# Reading a Nanobody Interface with an Addiction Module Antidote Protein

The target is an addiction module antidote protein from Pseudomonadota, possibly a single domain of it. The site is mostly helical, with nonpolar side chains lying among charged ones.

Target sequence: MSESGSSHDSLSPVDLKLLQKAFATGDQAVIVDALGVVARAKGMTAVAQATGVTRKALYIALGEGGNPRFSTLLAVADALGFRLQVAEKK

Starting nanobody (VHH) sequence: QVQLQESGGGLVQPGGSLRLSCSASGSISGFASMGWYRQALGKQRELVANIFIRGFEFYIDSVKGRFTISRDNAKNMVYLQMNSLKPEDTAVYFCNAYPAVYSPSGNDSPYWGQGTQVTVSS

Predicted structure:
Amino acid sequence: MSESGSSHDSLSPVDLKLLQKAFATGDQAVIVDALGVVARAKGMTAVAQATGVTRKALYIALGEGGNPRFSTLLAVADALGFRLQVAEKK
Amino acid sequence: QVQLQESGGGLVQPGGSLRLSCSASGSISGFASMGWYRQALGKQRELVANIFIRGFEFYIDSVKGRFTISRDNAKNMVYLQMNSLKPEDTAVYFCNAYPAVYSPSGNDSPYWGQGTQVTVSS
């Protein structure tokens, strides 16, 4: 029997690829937009609950012109099911 | 209320091309993203391509290099140019859009069009 809270699975391969491609650009606007796309697809209410950020604050942070605090970015990453790693820049 | 309407579907032979169009009754600059999904008979709806408000494009692997998503904010249009079509591309194609602006009502649901049939028949 699955719980509704346990219906979270790993980040989908498509969403992971989208995020990887966005982060690889190094462009804040693209990265924020990608986080926003994935968060909206997962459900902004669910992400807000998981991050402890209000739905309104999430729409602002992950919307056009958004500049989330780094703490918000880390919380969103955790809620969406991915973590940040460091790679050498060529 | 926002309404999305697709057009441009049809019957084509393998290797053919189609251009799908999606018109919005409101400004598409009010959406965080717009995209195309497809649903083949007996299958679940799947993402095909997304375009972000600032123009970043994302495609699933099976269509990359063959399909191109674009938007024209002045005309409130989103397009999907589909080239080198294959029988496995046969599906109903849906345009969708996610609202950019917070709604106190708590409705985060995307808007969907009615769909347009694409049939690739050998």

Numbering runs sequentially along each chain and follows no antibody scheme. At the start, the binder's CDR2 covers the target from V14 to V37, while CDR3 reaches target R40, R55 and Y59. Every structure and outcome here is computed, and no experiment confirms the interface score used to compare designs.

## 1. I53->L

What happens when I53->L shifts the branch point of a CDR2 side chain?

Prediction: The variant is about level with the start by the score. Leucine rests against target E64 just as isoleucine does, so the position appears to accept either shape. The starting design stays.

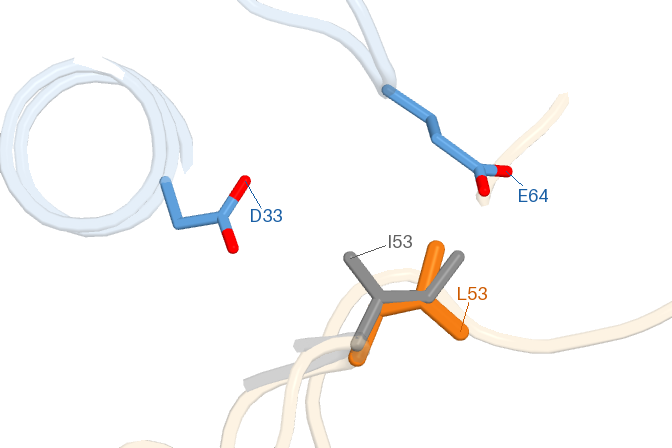
I53->L near target D33 and E64, with the old side chain gray, the new one orange and target residues blue. Only one of the repeated predictions is pictured each time, with dashes for its possible hydrogen bonds; the description keeps to bonds found in a majority of the models.

## 2. F52->R/Y102->Q

How does the binder fare when F52->R/Y102->Q trades aromatic rings for polar chains?

Prediction: By the score it is far inferior, and neither mutation is kept. In CDR2, F52 had covered target L18, D33, A34 and V37; in CDR3, Y102 had met target R55, K56 and Y59. The variant cannot be placed reliably. Burying a charge on a largely nonpolar patch may be costly, but either mutation could be responsible.

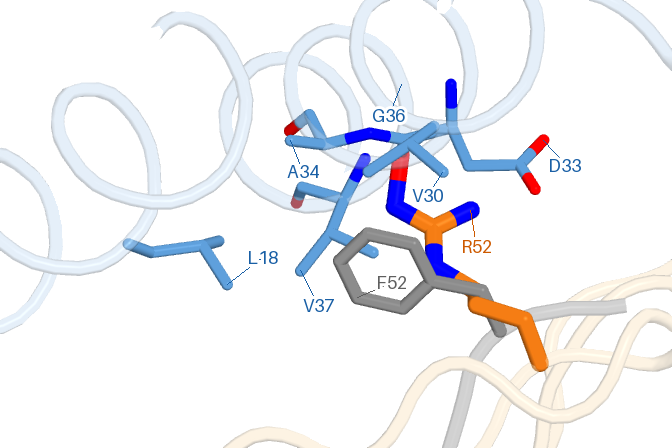
F52->R with target L18, D33, A34 and V37.

## 3. I53->L/F56->Y

What if a leucine and a new hydroxyl enter CDR2 together, as I53->L/F56->Y?

Prediction: The pair is inferior by the score and is dropped. L53 still touches target E64. Y56 retains target V30 but exchanges K21 for T25, while binder A32 and A100 lose their contacts with target R40. Since I53->L alone was neutral, suspicion falls on the tyrosine or the combination.

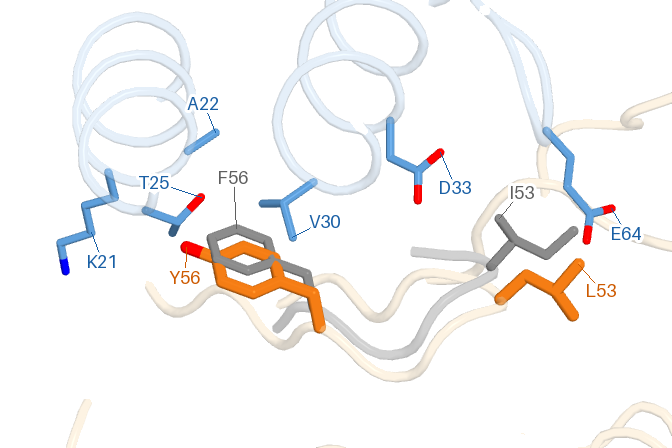
I53->L/F56->Y with target K21, T25, V30 and E64.

## 4. A100->L/N107->S

What comes of enlarging one CDR3 side chain and shrinking another with A100->L/N107->S?

Prediction: This variant is superior by the score and becomes the best design so far. L100 preserves the backbone hydrogen bond to target R40 and reaches the target loop at G63 and E64. Binder S33 also gains target V37. Position 107 only grazes target R55 either way, so leucine's reach is a plausible explanation, though neither mutation is isolated.

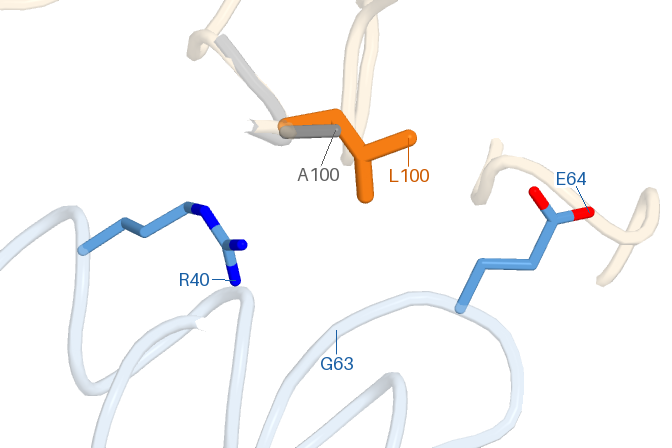
A100->L with target R40, G63 and E64.

## 5. R54->F/Y98->H

Where does R54->F/Y98->H, spanning CDR2 and CDR3, leave the design?

Prediction: It ends up far inferior by the score, and the pair is discarded. R54 had formed a salt bridge with target D33 and a hydrogen bond to the backbone of target A29. Y98 had leaned on target R40 and A41. With no dependable model of the new complex, we cannot say which change matters more.

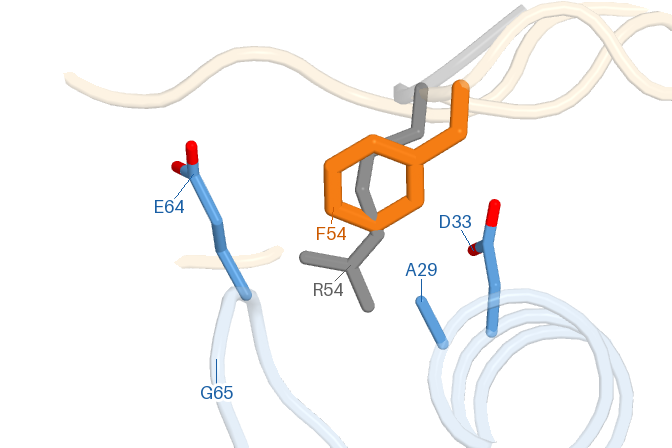
R54->F with target A29, D33 and E64.

## 6. R54->T

And if that CDR2 arginine becomes small and polar, through R54->T alone?

Prediction: Threonine is superior by the score and is carried forward. The salt bridge disappears, but T54 nestles against target A29, V30 and D33, hydrogen bonding to D33 through both side chain and backbone. The backbone of binder I53 bonds to D33 too. A short side chain may let the loop settle closer to this helix.

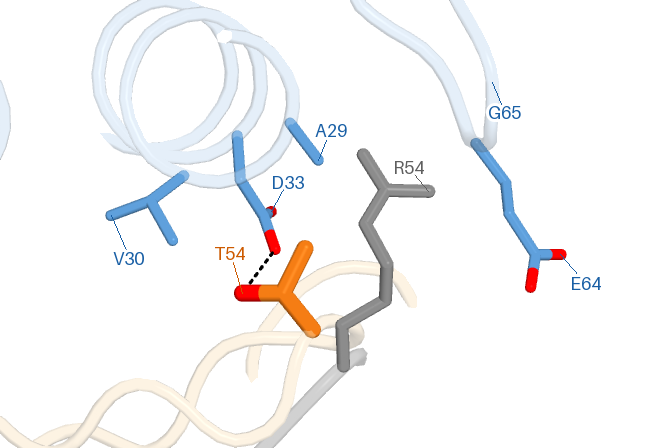
R54->T with target A29, V30 and D33.

## 7. A32->L

What does extra bulk in CDR1, from A32->L, do?

Prediction: The score is essentially unchanged, so alanine stays. Where A32 touched only target R40, leucine also meets target D33, G36 and V37. However, binder I53 and T54 lose their backbone hydrogen bonds to D33, so the gains and losses may cancel.

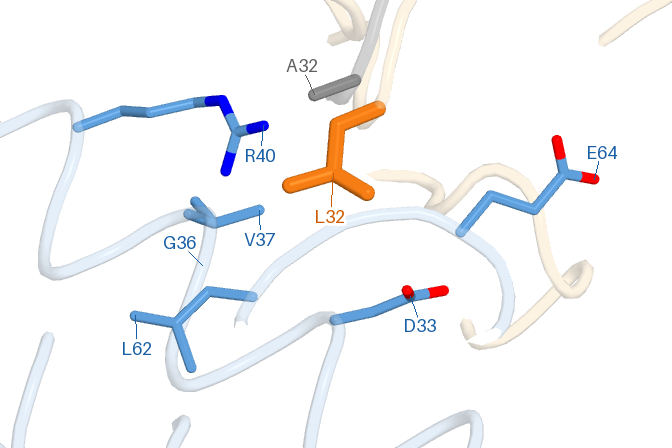
A32->L with target D33, G36, V37 and R40.

## 8. L100->F/Y102->I

Suppose CDR3 gains a ring at one position and loses one at another: how does L100->F/Y102->I compare?

Prediction: It is inferior by the score and is set aside. F100 contacts target D33, G63 and E64 but lacks the backbone hydrogen bond to target R40. I102 retains target Y59 while giving up R55 and K56. Either loss could outweigh the added contact.

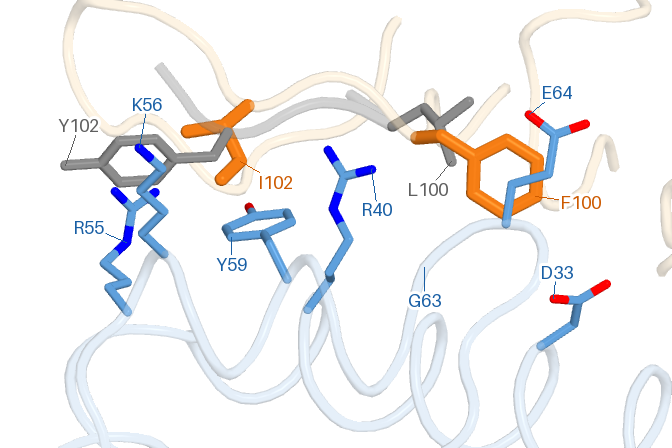
L100->F/Y102->I with target R40, R55, K56, Y59 and E64.

## 9. F56->Y

How does the CDR2 mutation F56->Y behave by itself?

Prediction: By the score it roughly ties with the best design so far, and F56 remains. Tyrosine keeps target T25 and V30 but lets go of K21. The hydroxyl seems tolerated without benefit, so the decline in variant 3 may reflect that pairing or the earlier background.

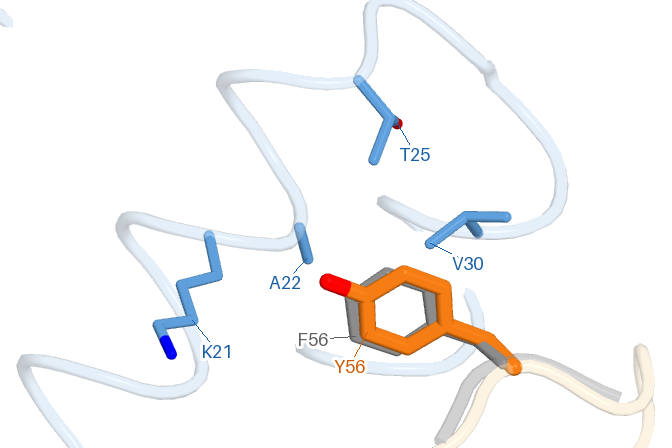
F56->Y with target K21, T25 and V30.

## 10. T54->R/P104->G

What follows when T54->R/P104->G returns arginine to CDR2 and puts glycine in CDR3?

Prediction: The result is far inferior by the score, and both mutations are dropped. R54 recovers its salt bridge with target D33, at the expense of the hydrogen bonds from binder T54 and I53. P104 had only brushed target R55, and glycine makes no lasting contact. This fall exceeds the gain from R54->T, suggesting that proline's stiffness also helps shape CDR3.

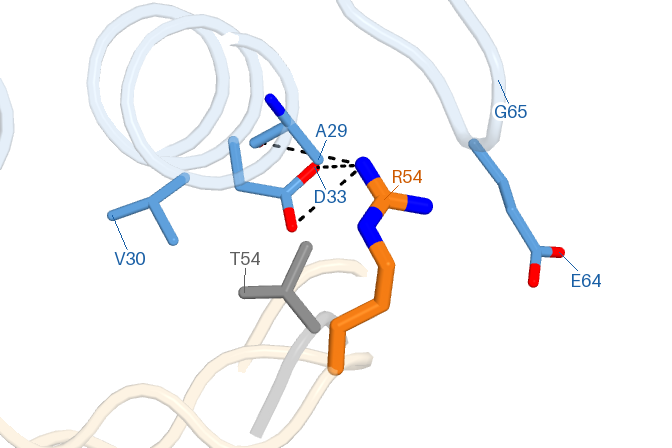
T54->R with target A29, V30 and D33.

## 11. G106->F/D108->I

How does a more hydrophobic CDR3, made by G106->F/D108->I, perform?

Prediction: Far inferior by the score, this variant is left behind. The backbone of G106 had hydrogen bonded to target R55. D108 had formed a salt bridge with that arginine and hydrogen bonds to target T45 and Y59. Isoleucine's side chain can do neither, and phenylalanine may crowd the loop, but the modelled placement is too uncertain to test either idea.

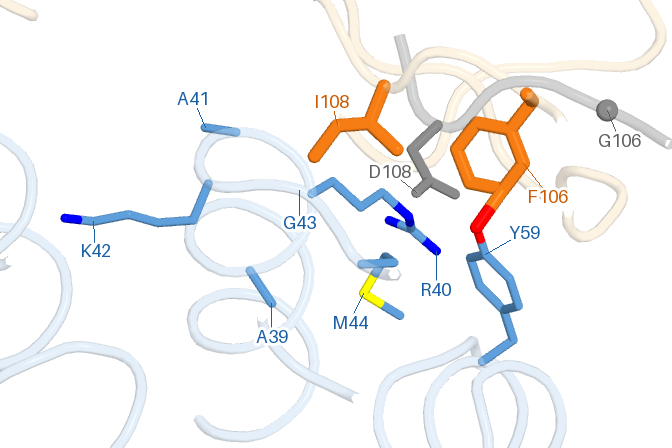
G106->F/D108->I with target R40, M44 and Y59.

## 12. F52->L/L100->R

What about a smaller CDR2 side chain and a charged CDR3 one, in F52->L/L100->R?

Prediction: The combination is inferior by the score and is not retained. L52 holds target D33, A34 and V37 but no longer reaches L18. R100 makes a salt bridge with target E64, while the backbone bond to target R40 goes. The new charge pair apparently does not repay what is lost.

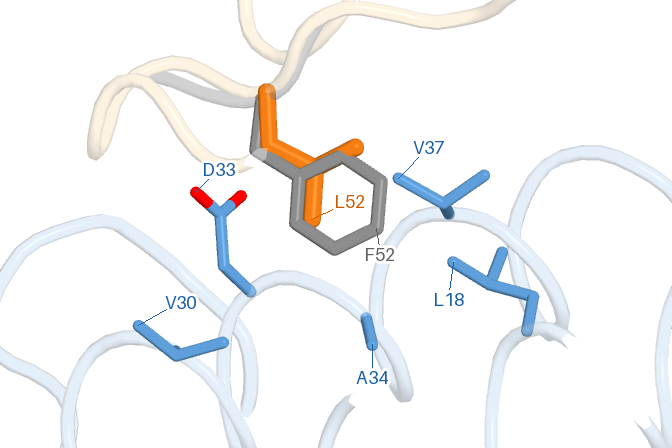
F52->L with target L18, D33, A34 and V37.

## 13. A32->N

How does the interface respond to a polar amide in CDR1, A32->N?

Prediction: Asparagine is far inferior by the score, so alanine stays. N32 hydrogen bonds to target D33 and leaves target R40. Meanwhile binder I53 and T54 lose their backbone bonds to D33. Leucine shed the same bonds without penalty, so asparagine may disturb CDR2 while offering no compensating nonpolar contact.

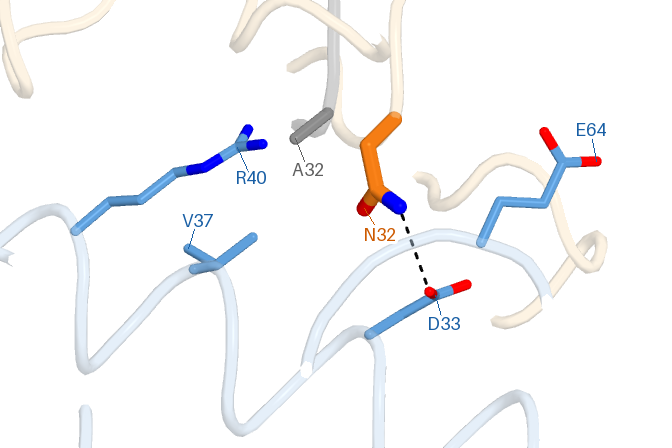
A32->N with target D33, V37 and R40.

## 14. A32->L/Y98->W

What happens when A32->L/Y98->W enlarges side chains in both CDR1 and CDR3?

Prediction: The pair is superior by the score and joins the best design so far. W98 keeps tyrosine's contacts with target R40 and A41 and adds V37. L32 lies against target D33 and V37 instead of R40, and binder I53 and T54 again lose their backbone bonds to D33. Because A32->L alone was neutral on this background, the broader tryptophan ring probably supplies the gain, perhaps in cooperation with leucine.

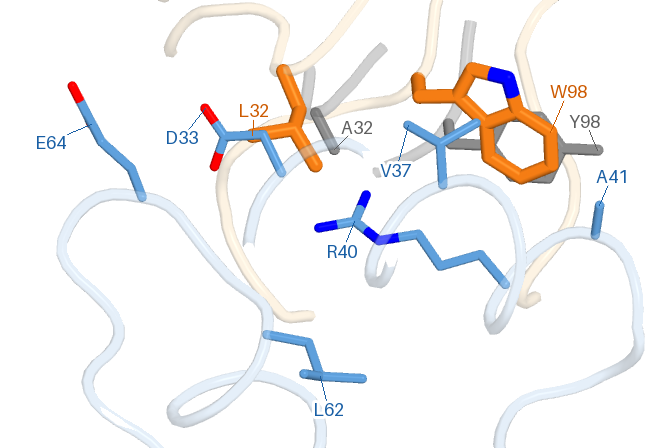
A32->L/Y98->W with target D33, V37, R40 and A41.

## 15. F31->M/Y102->P

What is the effect of removing aromatic rings from CDR1 and CDR3 with F31->M/Y102->P?

Prediction: The designs are comparable by the score, and the mutations are not adopted. Neither residue at position 31 engages the target consistently. P102 keeps target Y59 but loses K56, while binder L32 picks up target G36 and R40. A ring of tyrosine's kind therefore seems dispensable at 102 in this setting.

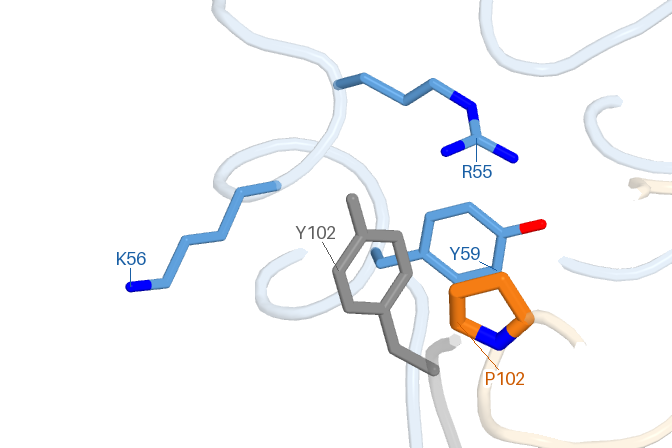
Y102->P with target R55, K56 and Y59.

## 16. I53->N/F56->L

How does CDR2 take an added amide and a lost ring, in I53->N/F56->L?

Prediction: By the score the variant is inferior, and it goes no further. N53 hydrogen bonds to target E64, which isoleucine only skimmed. L56 retains target K21, A22 and V30 but loses L18 and T25. Reduced coverage there may be the cost, although the asparagine could contribute.

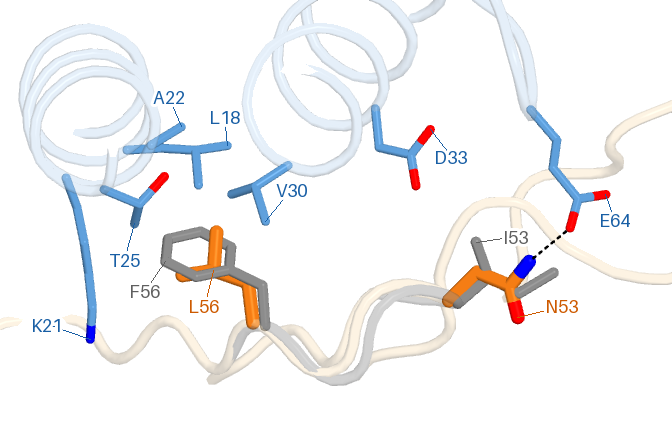
I53->N/F56->L with target L18, K21, T25, V30 and E64.

## 17. F58->L/L100->I

Both mutations in F58->L/L100->I preserve nonpolar character, so what should we expect?

Prediction: The design is far inferior by the score, and neither is kept. In CDR2, F58 had spanned target V14, K17, L18 and K21; in CDR3, L100 had touched target E64. No trustworthy arrangement emerges for the variant. Leucine may be too small to replace the ring, or isoleucine's branching near the backbone may strain CDR3.

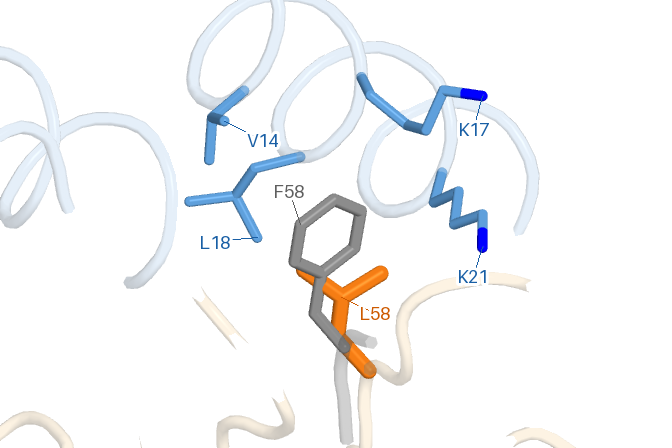
F58->L with target V14, K17, L18 and K21.

## 18. L32->H/P99->W

What do new aromatic rings in CDR1 and CDR3 bring, through L32->H/P99->W?

Prediction: They leave the variant far inferior by the score, and it is dropped. H32 merely grazes target D33, where leucine sat against D33 and V37. W99 preserves proline's backbone hydrogen bond to target R40. These contacts do not fully explain so large a fall; lost loop rigidity is one possibility.

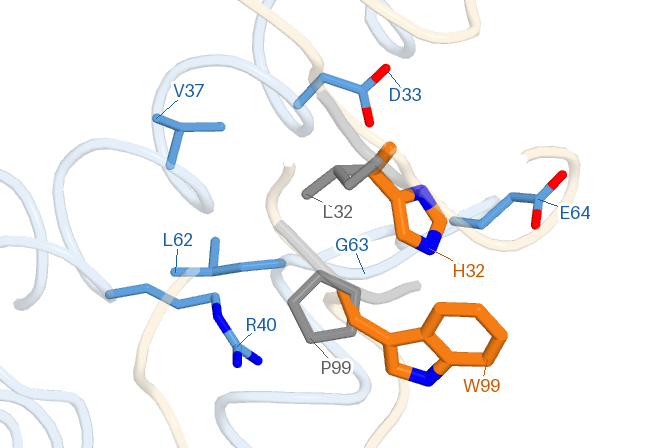
L32->H/P99->W with target D33, V37 and R40.

## What this target wants

The best design overall is variant 14, which carries A32->L/R54->T/Y98->W/A100->L/N107->S. It is far superior to the start by the score, and its interface is predicted with confidence.

Final sequence: QVQLQESGGGLVQPGGSLRLSCSASGSISGFLSMGWYRQALGKQRELVANIFITGFEFYIDSVKGRFTISRDNAKNMVYLQMNSLKPEDTAVYFCNAWPLVYSPSGSDSPYWGQGTQVTVSS

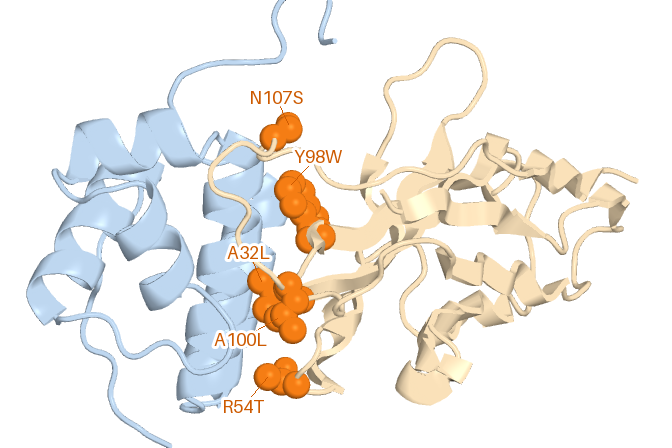
The final complex, with the target pale blue, the binder pale orange and side chains that differ from the start as orange spheres.

In CDR2, the predictions favor aromatic residues at binder positions 52, 56 and 58, covering the target's helical surface around V14, L18, V30 and V37. They prefer a compact threonine to arginine at 54, even at the price of a salt bridge. Binder L32 and W98 are favored together, converging on target V37.

Elsewhere in CDR3, they favor keeping P99 with its backbone bond to target R40, leucine at 100 beside target E64, and probably P104. They also favor retaining binder G106 and the acidic D108 facing target R55. Binder positions 31, 53 and 102 tolerate some substitutions.

The predictions argue against polar residues at 32, shrinking the CDR2 rings, and making 106 and 108 hydrophobic, although most of this evidence comes from paired mutations. A new hydrogen bond or salt bridge is no assurance of better predicted binding when existing contacts are given up for it.